Biochemist: How does the starting design, a 77-residue minibinder, sit on the bacterial cell division protein ZapA?

Target: MEEQNDSLVRVTIYGQEYTVKAKADPSYIVSVANYVNEKMEEVENALTTVQSPLRVAILAAMNITDELFGSNKEKEELSHKIDEKTMFLVDLIDEKLNEDT

Starting design: SAEVAKLIADALQILKDLPGQLAAWISKNQGKVDADDSLSPEQKFKAKREVFEEGRKGAMAQLNALEVKLRKGFAAS

Backbone model:
């Protein structure tokens, strides 16, 4: 049985404390919170005016989601290239086999 | 020829195994990144993306090298 960490983890996100019940390693949860903080700071720094914490959080969530979707698209594009090259090589082999028959 | 037949058999085995080997390599190395407690979540995200790019780039390099080997072997026969 692997260890389970079913504990309360206190994190600070954008100046507010939250208690998160976690089955994952507490250090991982803290790391996730730190990433969210970094993204919220990026949004705040990119804006020319002071925004509500809610609006900053929404914009940060949009940026995180965009990064996720972009990463998935890159994976799909590279997979397509590998598939295309693989099929090309199979065709090259088939051509040679037909010559030898 | 026996040489061309072996070249083709070896190439087909590589092509058959490559997708699974790539997926396994990426999963293993991304797991190492996830397990590295010295990295922030942002650092883990970036490192996992780099593992993916490195793995896919390496696979494409292998396929390009295989094309060169096949063309040389076919031309020599």
């Amino acid at each position: 049985m692997e260890e389970q960490n079913d504990s309360l983890v206190r994190v600070t996100i954008y100046g507010q404390e939250y208690t998160v019940k976690a089955k994952a390693d507490p250090s991982y949860i803290v790391s996730v919170a730190n990433y969210v903080n970094e993204k919220m700071e990026e949004v705040e720094n990119a804006l020319t005016t002071v925004q509500s914490p809610l609006r900053v959080a929404i914009l940060a969530a949009m940026n995180i989601t965009d990064e996720l979707f972009g990463s998935n698209k890159e994976k799909e594009e590279l997979s397509h290239k590998i598939d295309e090259k693989t099929m090309f090589l199979v065709d090259l082999i088939d051509e040679k086999l037909n010559e030898d028959t | 020829s026996a040489e061309v037949a072996k070249l083709i058999a070896d190439a087909l085995q590589i092509l058959k195994d490559l997708p699974g080997q790539l997926a396994a390599w990426i999963s293993k190395n991304q797991g190492k990144v996830d397990a590295d407690d010295s990295l922030s979540p942002e650092q883990k995200f970036k490192a996992k993306r780099e593992v993916f790019e490195e793995g896919r780039k390496g696979a494409m390099a292998q396929l390009n090298a295989l094309e060169v080997k096949l063309r040389k072997g076919f031309a020599a026969s």

Structural biologist: All structures and binding effects here are computed predictions rather than laboratory measurements. The binder's second helix lies along the helical target, from P41 against target S31 to F74 against target L92, I93 and K96. Its first helix adds I8, L12 and L15 against a nonpolar patch of target L89, I93 and L97. Each mutant is made from, and compared with, the best binder so far, the parent sequence.

Biochemist: Binder V4 touches target K96, and binder R71 touches target L92. In which direction does V4Y+R71K push predicted binding?

Structural biologist: Downward. The mutant cannot be placed reliably on the target, so contacts offer no explanation, and neither replacement can be blamed alone.

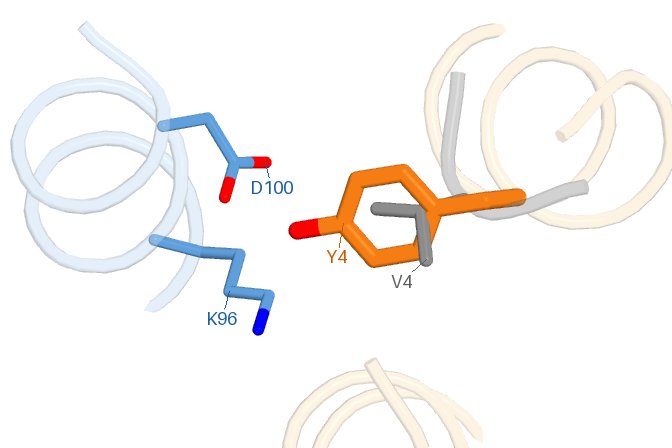
V4Y overlaid on the parent pose near target K96 and D100, with the old side chain gray, the new one orange and target residues blue. The close-ups each come from a single predicted structure, whose polar contacts are dashed; the description keeps to bonds found in a majority of the models.

Biochemist: Binder F45 has no steady partner, while F74 covers target L92, I93 and K96. Would F45R+F74Q be worth keeping?

Structural biologist: No, predicted binding declines sharply, and the pose is uncertain. Trading two aromatic rings for polar groups may sacrifice nonpolar packing, though their separate effects are unknown.

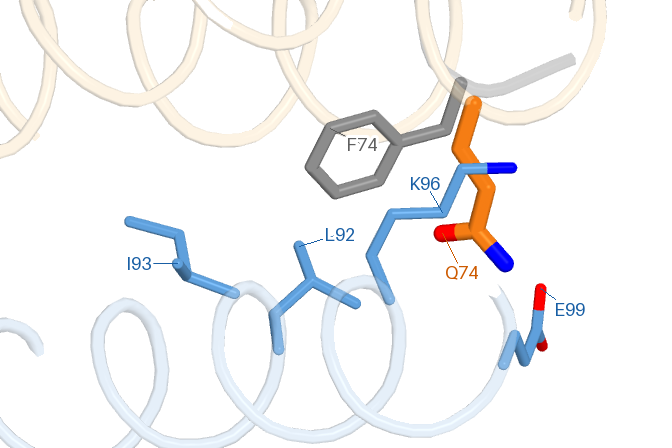
F74Q overlaid on the parent pose near target L92, I93, K96 and E99.

Biochemist: Binder F52 rests on target K75, and M60 on target K81, I82 and K85. What's the likely effect of F52W+M60D?

Structural biologist: A predicted loss in binding, with no dependable pose. Aspartate may suit the nonpolar target I82 poorly, but the bulkier tryptophan could also be responsible.

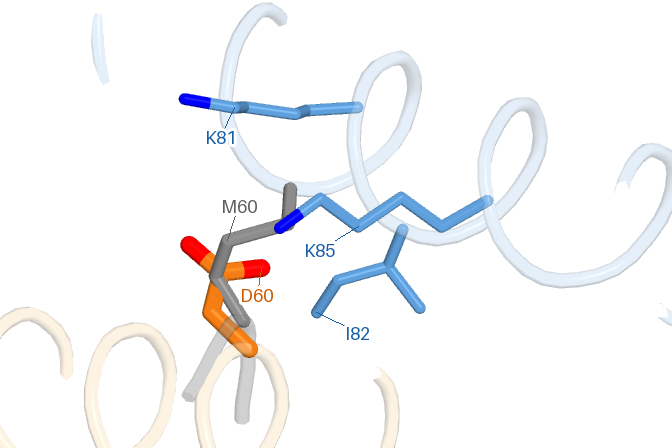
M60D beside target K81, I82 and K85.

Biochemist: Binder I8 meets target I93 and L97, and P41 meets target S31. What does I8L+P41T do to the strength of the complex?

Structural biologist: It is predicted to weaken it. The placement is too uncertain to show why, and the starting design remains the parent sequence.

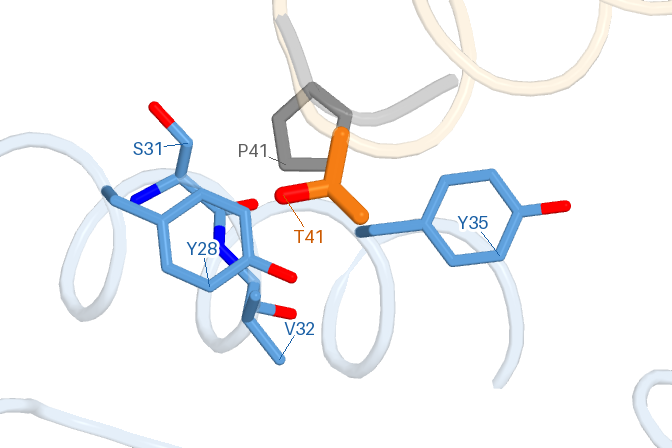
P41T overlaid on the parent pose near target Y28, S31, V32 and Y35.

Biochemist: Binder E42 sits near target E38, another negative charge. Briefly, how does E42T change binding?

Structural biologist: It boosts predicted binding. Threonine lies against target Y35 and E38 and hydrogen-bonds to the latter. Binder S40 also gains a hydrogen bond to target E38, and binder F45 settles against target Y35. Relieving repulsion probably lets this end seat better. E42T joins the parent sequence.

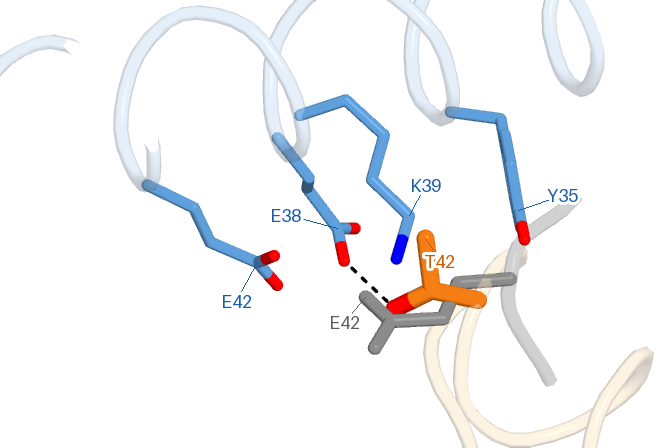
Binder E42T beside target Y35, E38, K39 and E42.

Biochemist: Binder M60 spans target K81, I82 and K85. True or false: M60I would cost some binding.

Structural biologist: False; predicted binding is retained. Isoleucine keeps target K81 and I82, which apparently suffices, although it misses K85 and binder R56 loses its packing against target S79. The parent sequence keeps methionine.

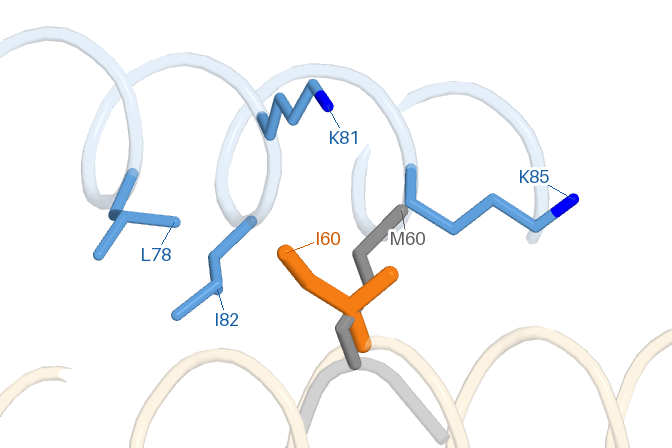
M60I beside target L78, K81, I82 and K85.

Biochemist: Binder E53 lies near the similarly charged target E74. In which direction does E53R push predicted binding?

Structural biologist: Steeply upward. Arginine rests against target E74 and forms a salt bridge with it, while binder R49 gains contact with target S71. Turning repulsion into attraction is the likely reason. E53R is carried forward.

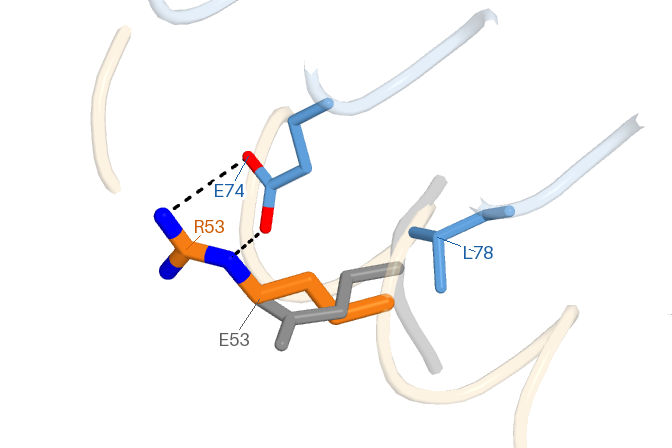
E53R beside target E74 and L78.

Biochemist: Binder R56 touches target L78, S79 and I82, hydrogen-bonding to S79. Binder S77, at the chain's end, hydrogen-bonds to target K96. Would R56Q+S77W be worth keeping?

Structural biologist: Yes, predicted binding improves. Glutamine touches only target L78, and tryptophan lies against target K96. Binder V4 loses that lysine, while binder L15 gains target T86. Shedding a positive charge near a lysine-rich stretch may help, but neither replacement is isolated here. Both enter the parent sequence.

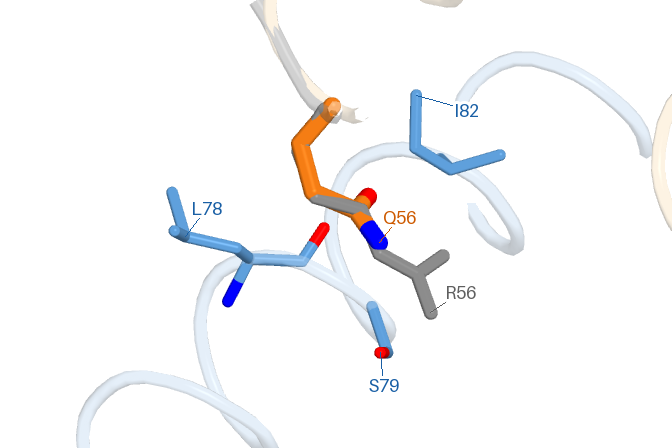
R56Q beside target L78, S79 and I82.

Biochemist: Binder R53 forms that salt bridge with target E74. What's the likely effect of R53T?

Structural biologist: A loss in binding is expected. Threonine hydrogen-bonds to target E74, but a short, neutral side chain seems a poor substitute for an opposite charge. Arginine stays.

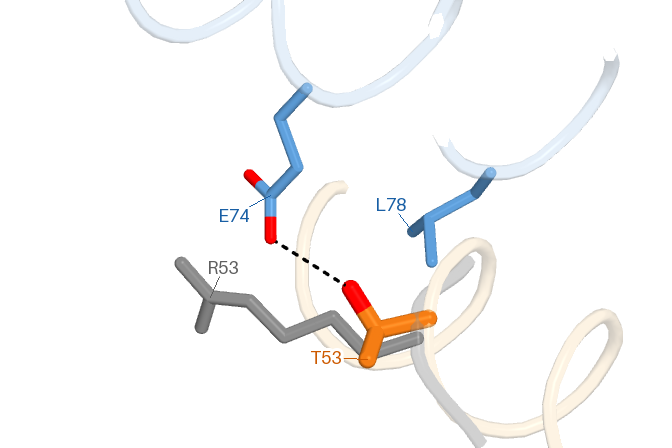
R53T beside target E74 and L78.

Biochemist: Binder F45 now contacts target Y35 and E67, while R49 touches target S71 and salt-bridges to target E74. What does F45Y+R49S do to the complex?

Structural biologist: It weakens the modelled complex. Tyrosine keeps target Y35 and hydrogen-bonds to the backbone of target E67, but serine finds no lasting partner. Losing arginine's contacts is a plausible cause, though tyrosine may contribute.

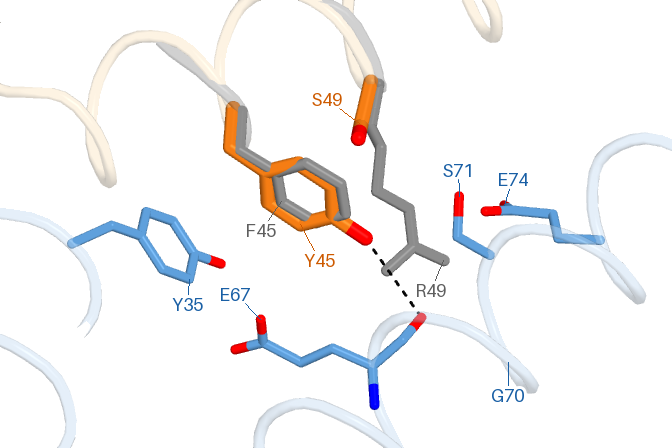
F45Y+R49S beside target Y35, E67, G70, S71 and E74.

Biochemist: Binder W77 leans on target K96. How does W77R change binding?

Structural biologist: It leaves predicted binding about as is. Arginine brings a like charge near target K96, binder V4 regains that lysine, and binder L15 loses target T86. This terminal position seems tolerant, perhaps because it can move. The parent sequence keeps tryptophan.

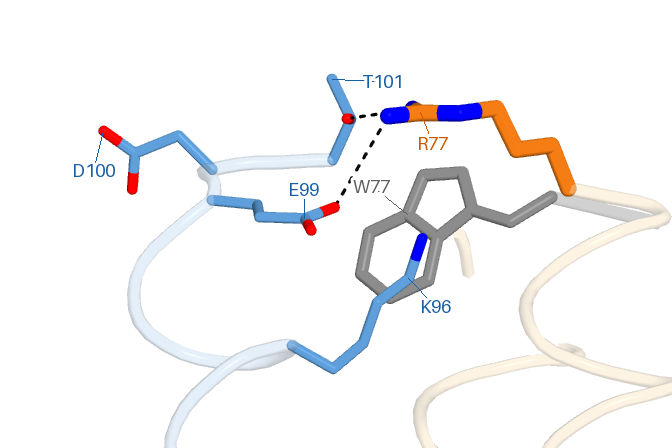
W77R beside target K96, E99, D100 and T101.

Biochemist: Binder Q56 touches target L78. True or false: Q56Y would cost some binding.

Structural biologist: False; computed binding holds about level. Tyrosine reaches target L78, S79 and I82 and hydrogen-bonds to S79, much as arginine does in the earlier parent. These extra contacts bring no evident benefit, so glutamine stays.

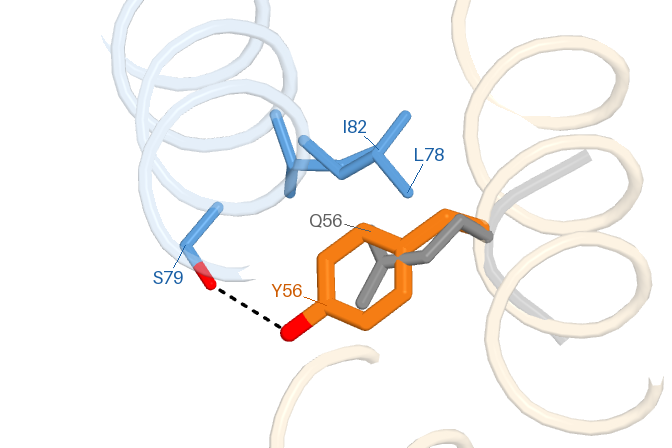
Q56Y beside target L78, S79 and I82.

Biochemist: Binder R49 engages target S71 and E74, and F74 now touches just target K96. Which way does R49H+F74W push predicted binding?

Structural biologist: Nowhere much. Histidine hydrogen-bonds to target S71 and E74 and touches K75, while tryptophan covers target L92, I93 and K96. Neighbouring contacts shift too, with binder L70 losing target L92. The gains may offset the lost salt bridge, but the replacements cannot be judged separately. Neither is adopted.

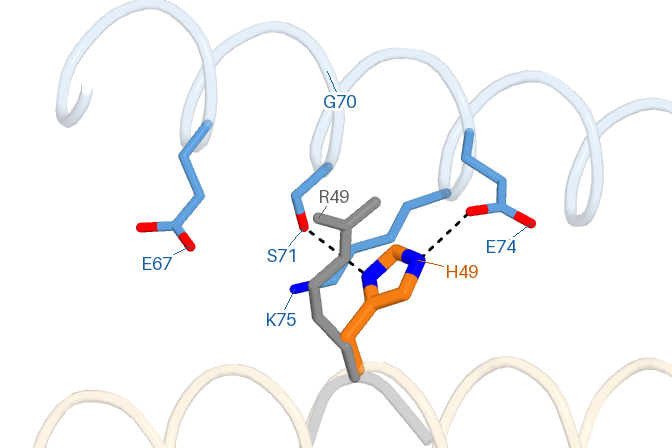
R49H beside target E67, G70, S71, E74 and K75.

Biochemist: Binder F45 sits against target Y35 and E67. Would F45I be worth keeping?

Structural biologist: No, predicted binding declines. Isoleucine keeps only target Y35, and target E38 loses both its hydrogen bond from binder S40 and its packing with binder T42. The ring's reach probably helps seat this whole region.

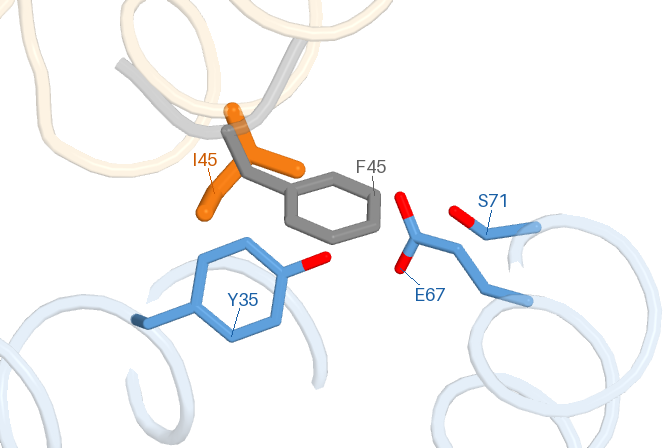
F45I beside target Y35, E67 and S71.

Biochemist: What's the likely effect of F45L, replacing that same ring against target Y35 and E67?

Structural biologist: A large predicted loss in binding. Leucine also keeps only target Y35, and binder T42 again loses its packing against target E38. Being nonpolar seems insufficient here, although the contacts don't explain why leucine fares worse than isoleucine.

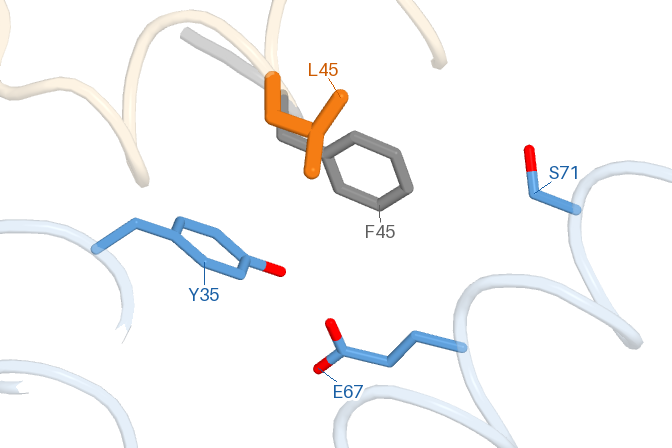
F45L beside target Y35, E67 and S71.

Biochemist: Binder T42 touches target Y35 and hydrogen-bonds to target E38. What does T42Y do to the strength of the complex?

Structural biologist: It weakens it greatly in the prediction. Tyrosine keeps target Y35 but leaves E38, instead touching and hydrogen-bonding to target E67. The ring is probably too large for the space threonine occupies.

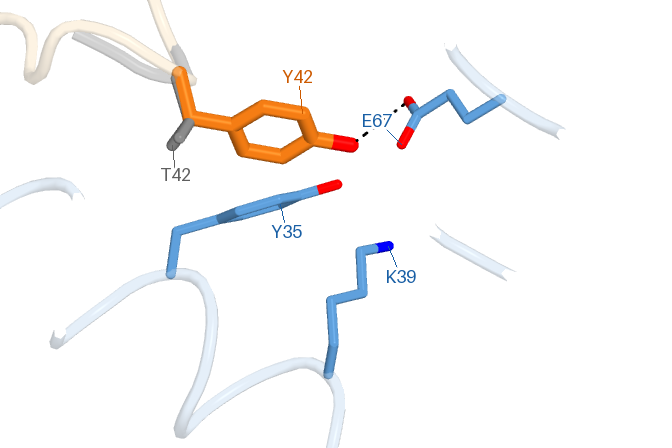
T42Y near target Y35, K39 and E67, with the parent binder overlaid on the mutant's pose.

Biochemist: Binder L63 nestles against target I82, K85 and L89. Briefly, how does L63M change binding?

Structural biologist: Predicted binding hardly moves. Methionine keeps those partners and adds target T86, but binder L15 loses T86 and binder L66 loses target L89. That looks like an even trade, and leucine stays.

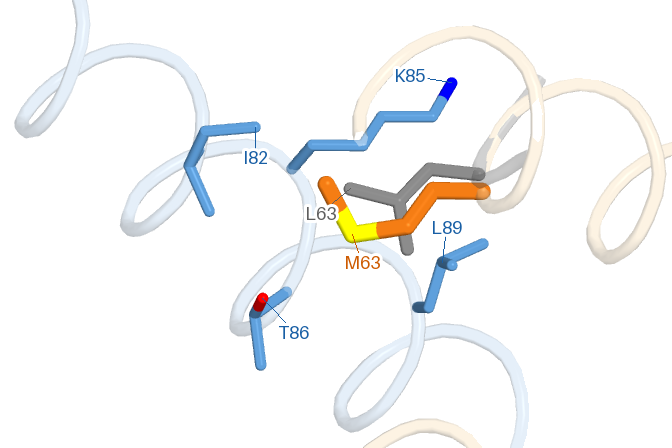
L63M beside target I82, K85, T86 and L89.

Biochemist: Binder T42 rests on target Y35 and E38, with a hydrogen bond to the latter. True or false: T42V would cost some binding.

Structural biologist: False; binding is expected to hold. Valine, similar in shape, touches target Y35, E38 and K39 without that hydrogen bond. This suggests that threonine's value lies in being small and uncharged. The parent sequence is unchanged.

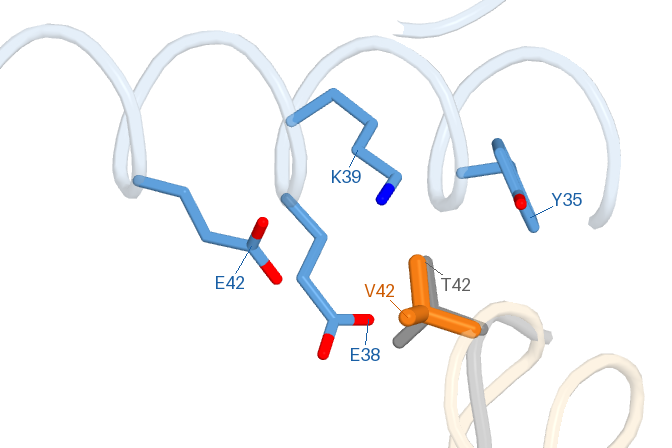
T42V beside target Y35, E38, K39 and E42.

Biochemist: Binder P41 now fits against target S31, N34 and Y35. In which direction does P41F push predicted binding?

Structural biologist: Sharply downward. Phenylalanine touches only target S31, binder S40 loses its hydrogen bond to target E38, and binder F45 loses target Y35 and E67. Compact proline suits the start of a helix, and a bulky ring probably pries this end away.

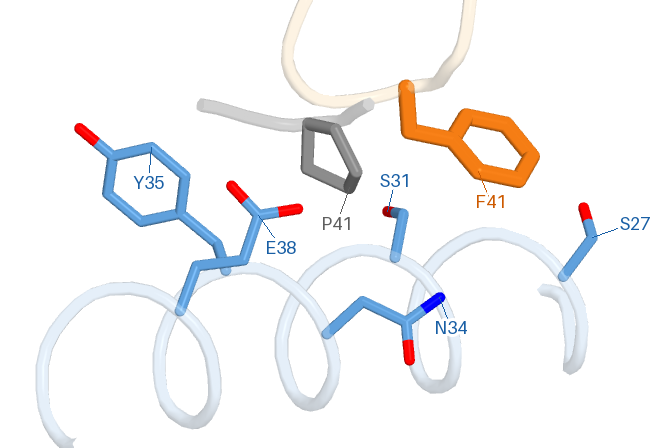
P41F beside target S27, S31, N34, Y35 and E38.

Biochemist: Which design comes out best overall?

Structural biologist: The one carrying E42T+E53R+R56Q+S77W. It has a confidently modelled interface and is predicted to bind far better than the start.

Final design: SAEVAKLIADALQILKDLPGQLAAWISKNQGKVDADDSLSPTQKFKAKREVFREGQKGAMAQLNALEVKLRKGFAAW

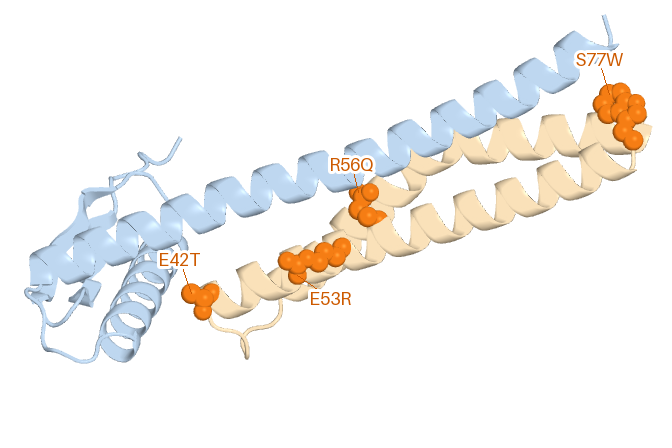
The whole final complex, with the target pale blue, the binder pale orange and side chains that differ from the start as orange spheres.

Biochemist: So what does this target want from a binder?

Structural biologist: Around target Y35 and E38, the predictions favor a close fit: proline at binder position 41, a small, uncharged threonine or valine at 42, and phenylalanine at 45. Near target E74, they favor arginine at binder position 53 and probably a side chain at 49 that also reaches this glutamate.

Farther along, binder I8, L12, L15, M60, L63, L66 and L70 cover the nonpolar stripe of target I82, L89, L92, I93 and L97, while binder N64 and E67 make polar contacts with target K85. The predictions tolerate isoleucine at binder position 60, methionine at 63, tyrosine at 56 and arginine at 77, without rewarding them.

They disfavor acidic side chains facing target E38 or E74, bulky rings at binder positions 41 and 42, and branched aliphatic side chains at 45. Polar replacements at binder positions 60 and 74 also look risky, though that evidence comes only from paired replacements. Overall, the predictions favor matching charge and shape over simply adding contacts.